Side-chain swaps in a minibinder for an Oceanobacillus Ltp-like protein

The target is the putative host cell surface-exposed lipoprotein Ltp-like HTH region domain-containing protein from Oceanobacillus.

Target sequence: MSVSQENAIRQAESYLDFSAFSKSGLIEQLEYEGFSKEDATFAVENIEVDWRAQAVLHAESYLDFSGFSRSGLIDQLLYEGHSEADANYAAEQVGL

Starting binder: SALEELEREREVMERVVAKYEGEPPGERARIAAEIIKLKAKIGEVDEEKLEILLGELRFYLEKFAKDLPEAREEYERILAEQ

This is the structural model for those sequences.
């Protein structure tokens, strides 16, 4: 494992400690920080995240601070990069 | 400071979002930005946490401008004034 790959993993873990992400969303965040697509993808896949659970956590974070209709929440989760299946699952889990 | 940078980025985001308020892509970016701003108010002030949230906010600002050409132009103009 290269130093660049190790740094990408540490950065990904730091983001996940404070926020929920979709898989593609976290990869994009790491690219914004300057990591290559290859290193960002490696990092995100190496930490073995439960992306469906991330969608639920993401939905919860939105509802903790703002009200949403079911369709509004699903639209926001899709915008964040969650799959349609995970966004619908998350909406159901948070009671919408 | 990291807190001052977060507040400045929030102000830039608010100006961009307000320009395009009521449009579907702009509203999603605005909602995401408001959630990030709320996360910054959770009562944690250590520099590492604020830098993470600031990075997330900057990414959402770039994503918003990318999705709306008029917002991208305004976003770039505001940044050039910094």
């Amino acid at each position: 494992m290269s130093v660049s790959q190790e740094n990408a993993i540490r950065q990904a873990e730091s983001y996940l400690d404070f926020s929920a992400f979709s898989k593609s969303g976290l990869i994009e965040q790491l690219e914004y920080e300057g990591f290559s697509k290859e290193d960002a993808t490696f990092a995100v896949e190496n930490i073995e995240v439960d992306w469906r659970a991330q969608a639920v956590l993401h939905a919860e974070s939105y509802l903790d601070f703002s009200g949403f209709s079911r369709s509004g929440l699903i639209d926001q989760l899709l915008y964040e990069g969650h799959s349609e299946a995970d966004a619908n699952y998350a909406a159901e889990q948070v009671g919408l | 400071s990291a807190l001052e940078e977060l507040e400045r980025e929030r102000e830039v985001m608010e100006r961009v979002v307000a320009k395009y308020e009521g449009e579907p892509p702009g509203e999603r970016a605005r909602i995401a930005a408001e959630i990030i701003k709320l996360k910054a108010k959770i009562g944690e002030v250590d520099e590492e946490k604020l830098e993470i949230l600031l990075g997330e906010l900057r990414f959402y600002l770039e994503k918003f401008a990318k999705d709306l050409p008029e917002a991208r132009e305004e976003y770039e103009r505001i940044l050039a004034e910094q």

None of these binders has been made or assayed; all structures and binding effects are predictions.

1. The first candidate swaps binder Arg28 to Leu, Ile42 to Phe and Glu56 to Ser. Arg28 contacts target Gln76 and Tyr79, Ile42 has no steady partner, and Glu56 hydrogen-bonds to target Ser19 beside Phe21. The sequence containing these swaps is predicted to bind more loosely than the start, which remains the working design. No reliable pose emerges, but removing two interface side chains may be responsible.

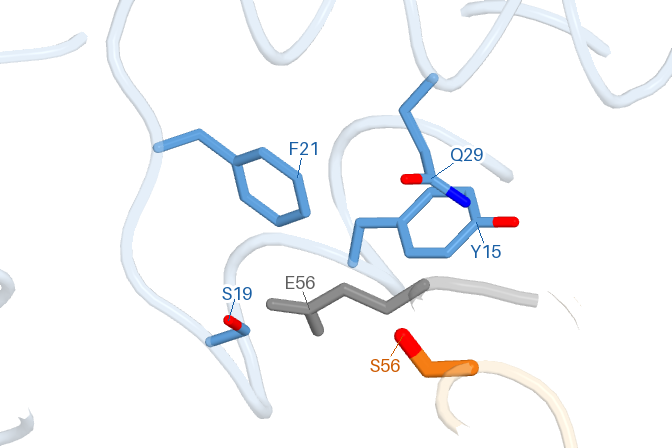
Binder Glu56 to Ser, old side chain gray and new orange, with target Tyr15, Ser19, Phe21 and Gln29 in blue. Each close-up shows one of several predicted models, with close polar atoms joined by dashes; only those that persist from model to model count as bonds in the text.

2. The binder swaps are Ala32 to Val, Lys49 to Arg and Lys63 to Glu. Ala32 grazes the target, while the lysines rest on target Phe18 and Tyr79, respectively. So altered, the binder is expected to bind less readily. Its placement is uncertain; a new carboxylate may be unwelcome on this acidic target.

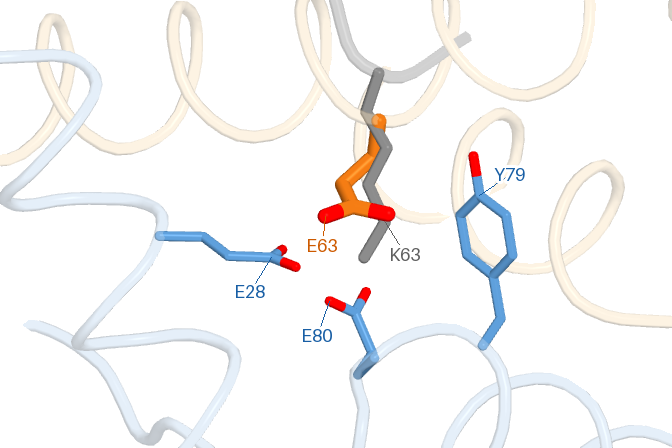
Binder Lys63 to Glu, overlaid on the earlier pose, with target Glu28, Tyr79 and Glu80.

3. This candidate changes binder Ala29 to Ser, Leu53 to Gln and Glu62 to Leu. The first two brush target Tyr79 and Ser19, and Glu62 lies against target Tyr32. Predicted binding goes down. Without a dependable pose, the contacts offer no explanation.

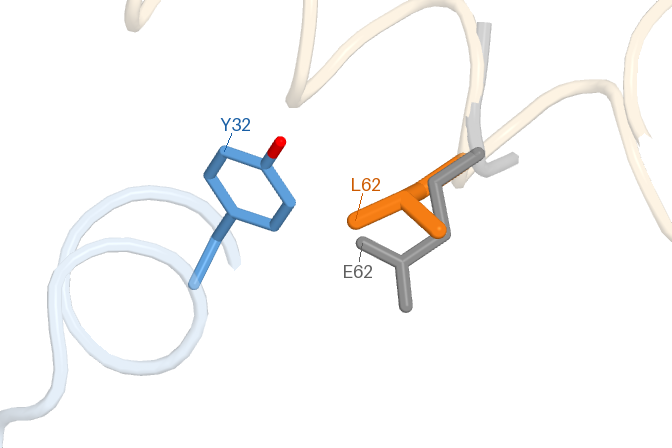
Binder Glu62 to Leu, overlaid on the earlier pose, with target Tyr32.

4. The binder swaps are Ala32 to Ser, Ile35 to Leu, Gly55 to Lys and Phe59 to Arg. Ala32 and Ile35 lie by target Tyr62, the Gly55 backbone hydrogen-bonds to target Gln29, and Phe59 covers target Glu28, Gln29 and Tyr32. The variant's computed affinity rises, and it becomes the working design. Lys55 forms a salt bridge with target Glu33. Arg59 preserves the packing, bridges to target Glu28 and hydrogen-bonds to Gln29. Ser32 and Leu35 make no steady contact here, so charge pairing is the likeliest benefit, though no swap is isolated.

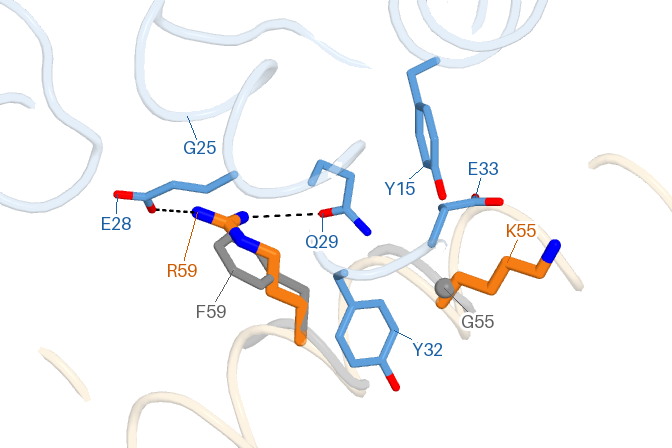
Binder Phe59 to Arg and Gly55 to Lys, with target Glu28, Gln29, Tyr32 and Glu33.

5. Next come binder Ala29 to Gln and Glu56 to Ser. Ala29 skims target Gln76; Glu56 sits against target Tyr15 and Phe21 and hydrogen-bonds to Ser19. Judged against the working design, the pair diminishes predicted binding. The pose shifts, bringing Gln29 onto target Phe68 and taking binder Lys63 off target Tyr79. Ser56 makes only glancing contact, suggesting that serine is too short to replace glutamate.

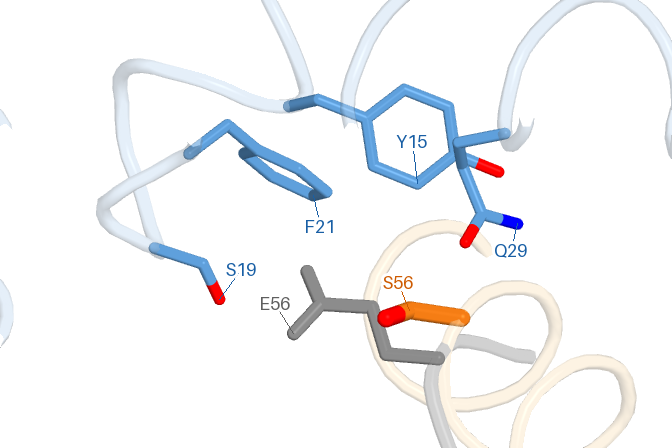
Binder Glu56 to Ser, with target Tyr15, Ser19, Phe21 and Gln29.

6. The binder swaps are Ala33 to Trp, Arg59 to Lys and Lys63 to Tyr, at positions touching target Tyr62, Glu28 and Tyr79, respectively. Carrying them, the binder is severely impaired in modelled binding. It cannot be placed reliably. Tryptophan may crowd a space that fits alanine, and lysine may not reproduce arginine's polar bonds.

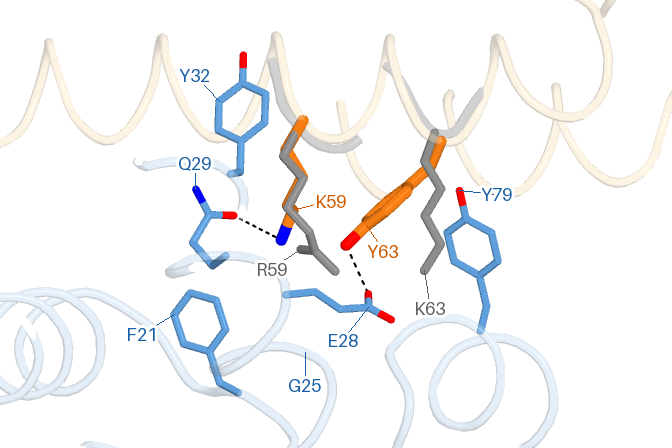
Binder Arg59 to Lys and Lys63 to Tyr, with target Glu28, Gln29, Tyr32 and Tyr79.

7. This candidate changes binder Ala33 to Asp, Lys55 to Ser and Arg59 to Tyr. Ala33 meets target Tyr62, and the basic pair bridges to target Glu33 and Glu28. The resulting sequence is predicted to bind more loosely. No pose is trustworthy, but removing both cations while adding an acid probably worsens the charge match.

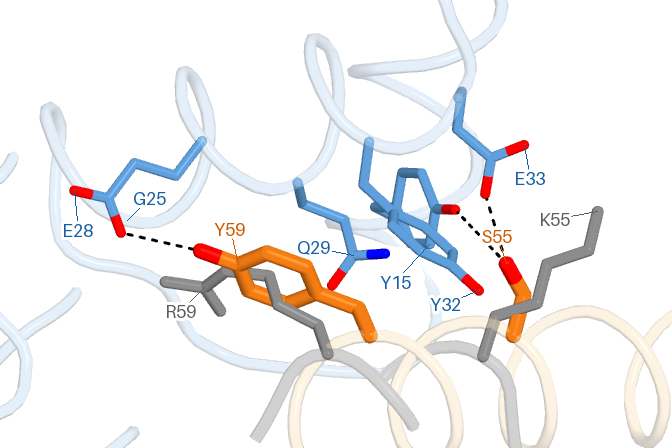
Binder Arg59 to Tyr and Lys55 to Ser, with target Glu28, Gln29, Tyr32 and Glu33.

8. The binder swaps are Glu27 to His and Arg59 to Asp. Glu27 has no lasting contact, whereas Arg59 pairs with target Glu28. The binder is now expected to bind far less readily. Its position is unresolved; repulsion between Asp59 and target Glu28 is a plausible cause.

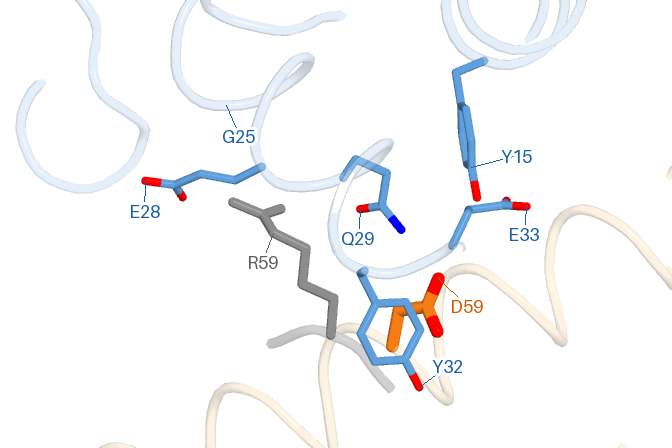
Binder Arg59 to Asp, overlaid on the earlier pose, with target Glu28, Gln29, Tyr32 and Glu33.

9. Next come binder Arg30 to Ser, Lys37 to Arg and Arg59 to Lys. Arg30 grazes target Gln76 and Tyr79, Lys37 leans on target Phe65, and Arg59 bonds to target Glu28 and Gln29. Computed binding goes down. Ser30 gains hydrogen bonds to target Gln76 and Arg37 reaches target Ser61, but Lys59 retains only packing. Losing the bridge to target Glu28 may outweigh those gains.

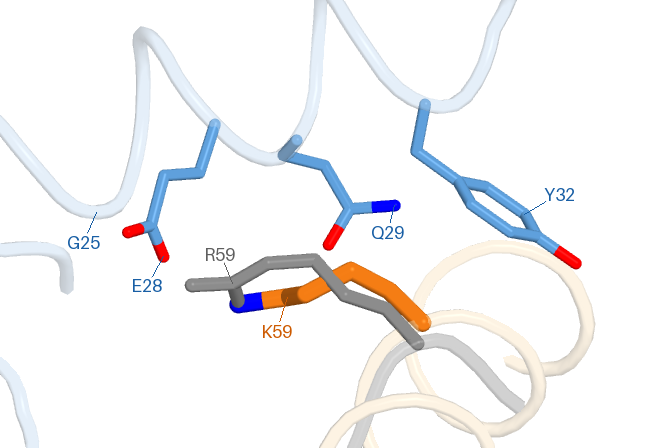
Binder Arg59 to Lys, with target Gly25, Glu28, Gln29 and Tyr32.

10. The binder swaps are Lys55 to Glu, Tyr60 to Phe and Lys63 to Ala. Lys55 pairs with target Glu33, Tyr60 hydrogen-bonds to target Glu80, and Lys63 lies along target Tyr79. The variant's predicted affinity sinks far below that of the working design. No clear pose results, and each swap could contribute: Glu55 brings like charges together, Phe60 lacks the hydroxyl, and Ala63 has little reach.

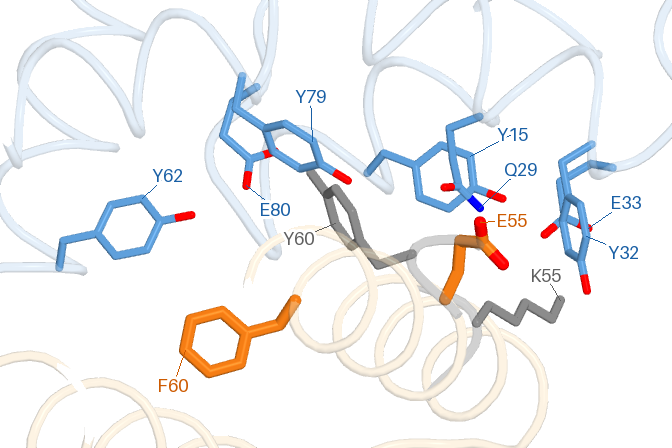
Binder Lys55 to Glu and Tyr60 to Phe, with target Gln29, Glu33, Tyr79 and Glu80.

11. This candidate changes binder Glu27 to Arg in helix 2 and Leu68 to Phe in a loop. Neither old residue steadily touches the target. Judged against the working design, the pair improves predicted binding and is carried forward. The new residues also lack steady partners, so direct contacts do not explain the gain. A less negative binder may simply suit this acidic target.

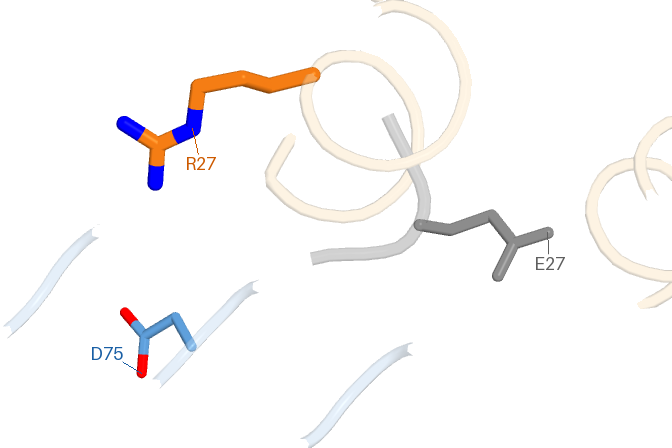
Binder Glu27 to Arg, with the old binder overlaid on the new pose, and target Asp75.

12. The binder swaps are Arg28 to Leu, Lys49 to Tyr, Leu50 to Tyr and Lys55 to His. Arg28 rests on target Gln76 and Tyr79, the lysines bridge to target Asp17 and Glu33, and Leu50 has no regular partner. Carrying these, the binder is greatly impaired in computed binding. Its pose is undetermined, but the combined loss of positive charge is a likely factor.

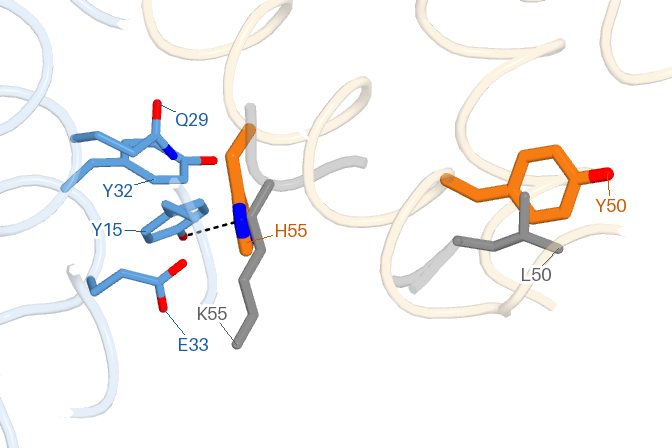
Binder Lys55 to His and Leu50 to Tyr, with target Tyr15, Gln29, Tyr32 and Glu33.

13. Next come binder Glu34 to Gln, Leu38 to Arg and Lys63 to Arg. Glu34 has no steady contact, Leu38 meets target Phe65, and Lys63 lies on target Tyr79 and hydrogen-bonds to its backbone. The sequence containing these swaps is predicted to bind far more tightly and becomes the working design. Gln34 and Arg38 both rest on target Phe65, Arg38 bridges to target Asp64, and Arg63 adds a bridge to target Glu28. Binder Arg28 also gains hydrogen bonds to target Gly72 and Gln76. Arginine plausibly suits these sites because it can lie against a ring while reaching a nearby acid, though the swaps cannot be credited separately.

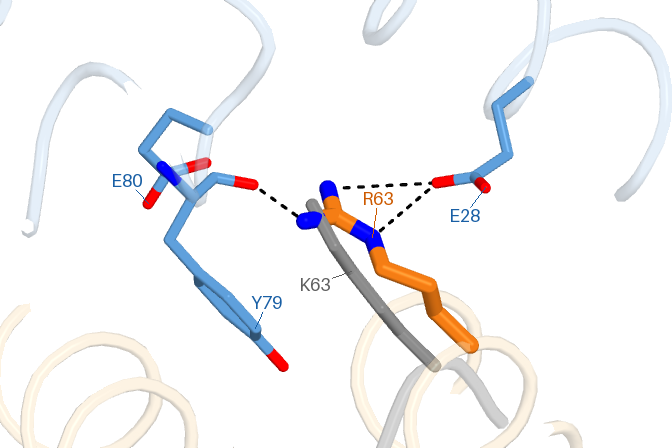
Binder Lys63 to Arg, with target Glu28, Tyr79 and Glu80.

14. The binder swaps are Lys49 to Arg and Glu56 to Lys. Lys49 touches target Phe18, and Glu56 engages target Tyr15, Ser19 and Phe21. The binder is now expected to bind less readily. Arg49 bridges to target Asp17, but Lys56 loses target Tyr15, and binder Arg63 loses its packing against target Glu28. Added positive charge apparently does not make up for disturbed packing.

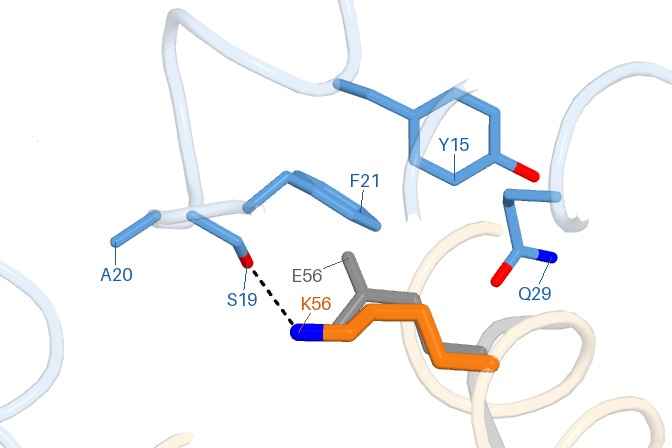
Binder Glu56 to Lys, with target Tyr15, Ser19, Phe21 and Gln29.

15. This candidate changes binder Lys55 to Gly, Arg59 to Gly and Arg63 to Lys. Lys55 bridges to target Glu33, and both arginines bridge to target Glu28. Predicted binding goes up, and the swaps are kept. Gly55 retains the backbone hydrogen bond to target Gln29, Gly59 hardly reaches the target, and Lys63 holds target Glu28 and Tyr79. Binder Glu48 and Ile52 gain contacts with target Phe18 and Ser14, respectively. The contacts do not readily explain improvement despite lost salt bridges; perhaps smaller residues let helix 3 seat better.

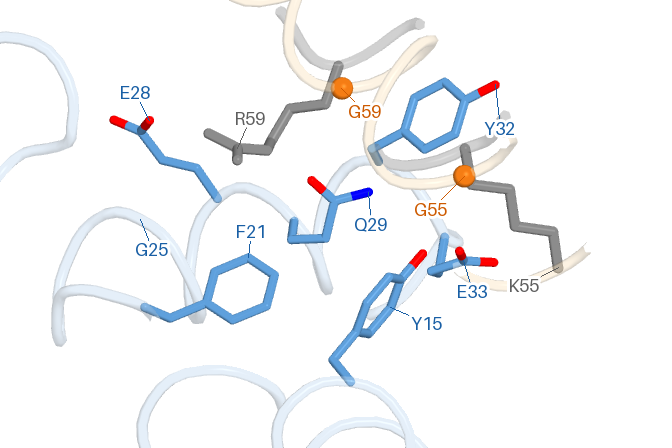
Binder Lys55 to Gly and Arg59 to Gly, with target Glu28, Gln29, Tyr32 and Glu33.

16. The binder swaps are Arg28 to Tyr and Leu53 to Ala. Arg28 hydrogen-bonds to target Gly72 and Gln76 and lies against Asp75 and Tyr79; Leu53 brushes target Ser19. The variant's modelled affinity sinks far below that of the working design. The binder adopts a different pose, with Tyr28 on target Phe18 and Ala53 lacking steady contact. Loss of the arginine's network is the likely cause.

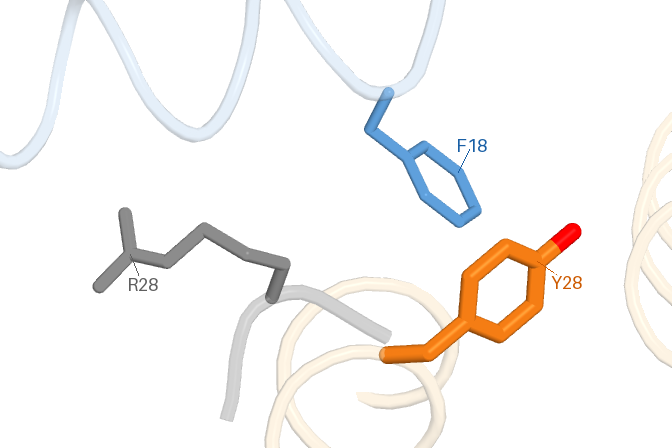
Binder Arg28 to Tyr, with the old binder overlaid on the new pose, and target Phe18.

The best design is candidate 15, which builds on candidates 4, 11 and 13 and is predicted to bind far better than the start.

Final binder: SALEELEREREVMERVVAKYEGEPPGRRARISAQLIKRKAKIGEVDEEKLEILLGELRGYLEKFAKDFPEAREEYERILAEQ

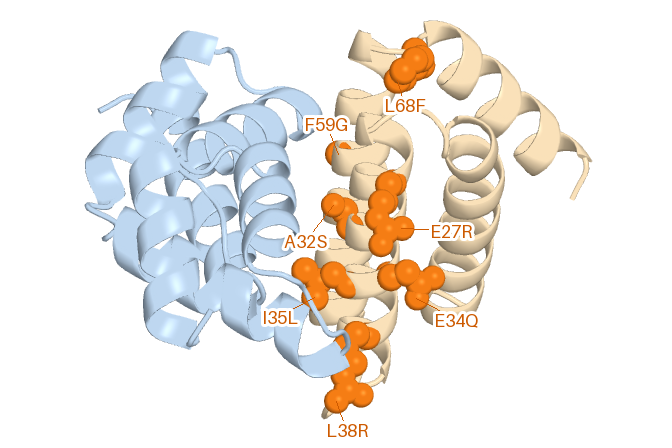
The final complex, with the target pale blue, the binder pale orange and side chains that differ from the start as orange spheres.

The predictions favor a binder that covers the target's exposed aromatic rings while bonding to polar groups beside them. On binder helix 2, this means Arg28 at target Gly72, Gln76 and Tyr79, and Arg38 at target Asp64 and Phe65. Between them, aliphatic Ile31 and Leu35 cover target Tyr62, Gln34 meets target Phe65, and small, polar Ser32 hydrogen-bonds to target Tyr62, Gln76 and Glu80.

On binder helix 3, they favor hydrophobic Ile52 against target Tyr15 and Phe18, Glu56 at target Ser19, Tyr60 at target Glu80, and a long cation at position 63 spanning target Glu28 and Tyr79. Binder positions 55 and 59 accept lysine and arginine, yet paired glycines fare better in the final setting with Lys63, so more salt bridges need not mean tighter predicted binding.

The predictions disfavor replacing binder Arg28 or Glu56, and placing acids at binder positions 55, 59 or 63. Because every candidate combines swaps, these preferences for single positions remain inferences.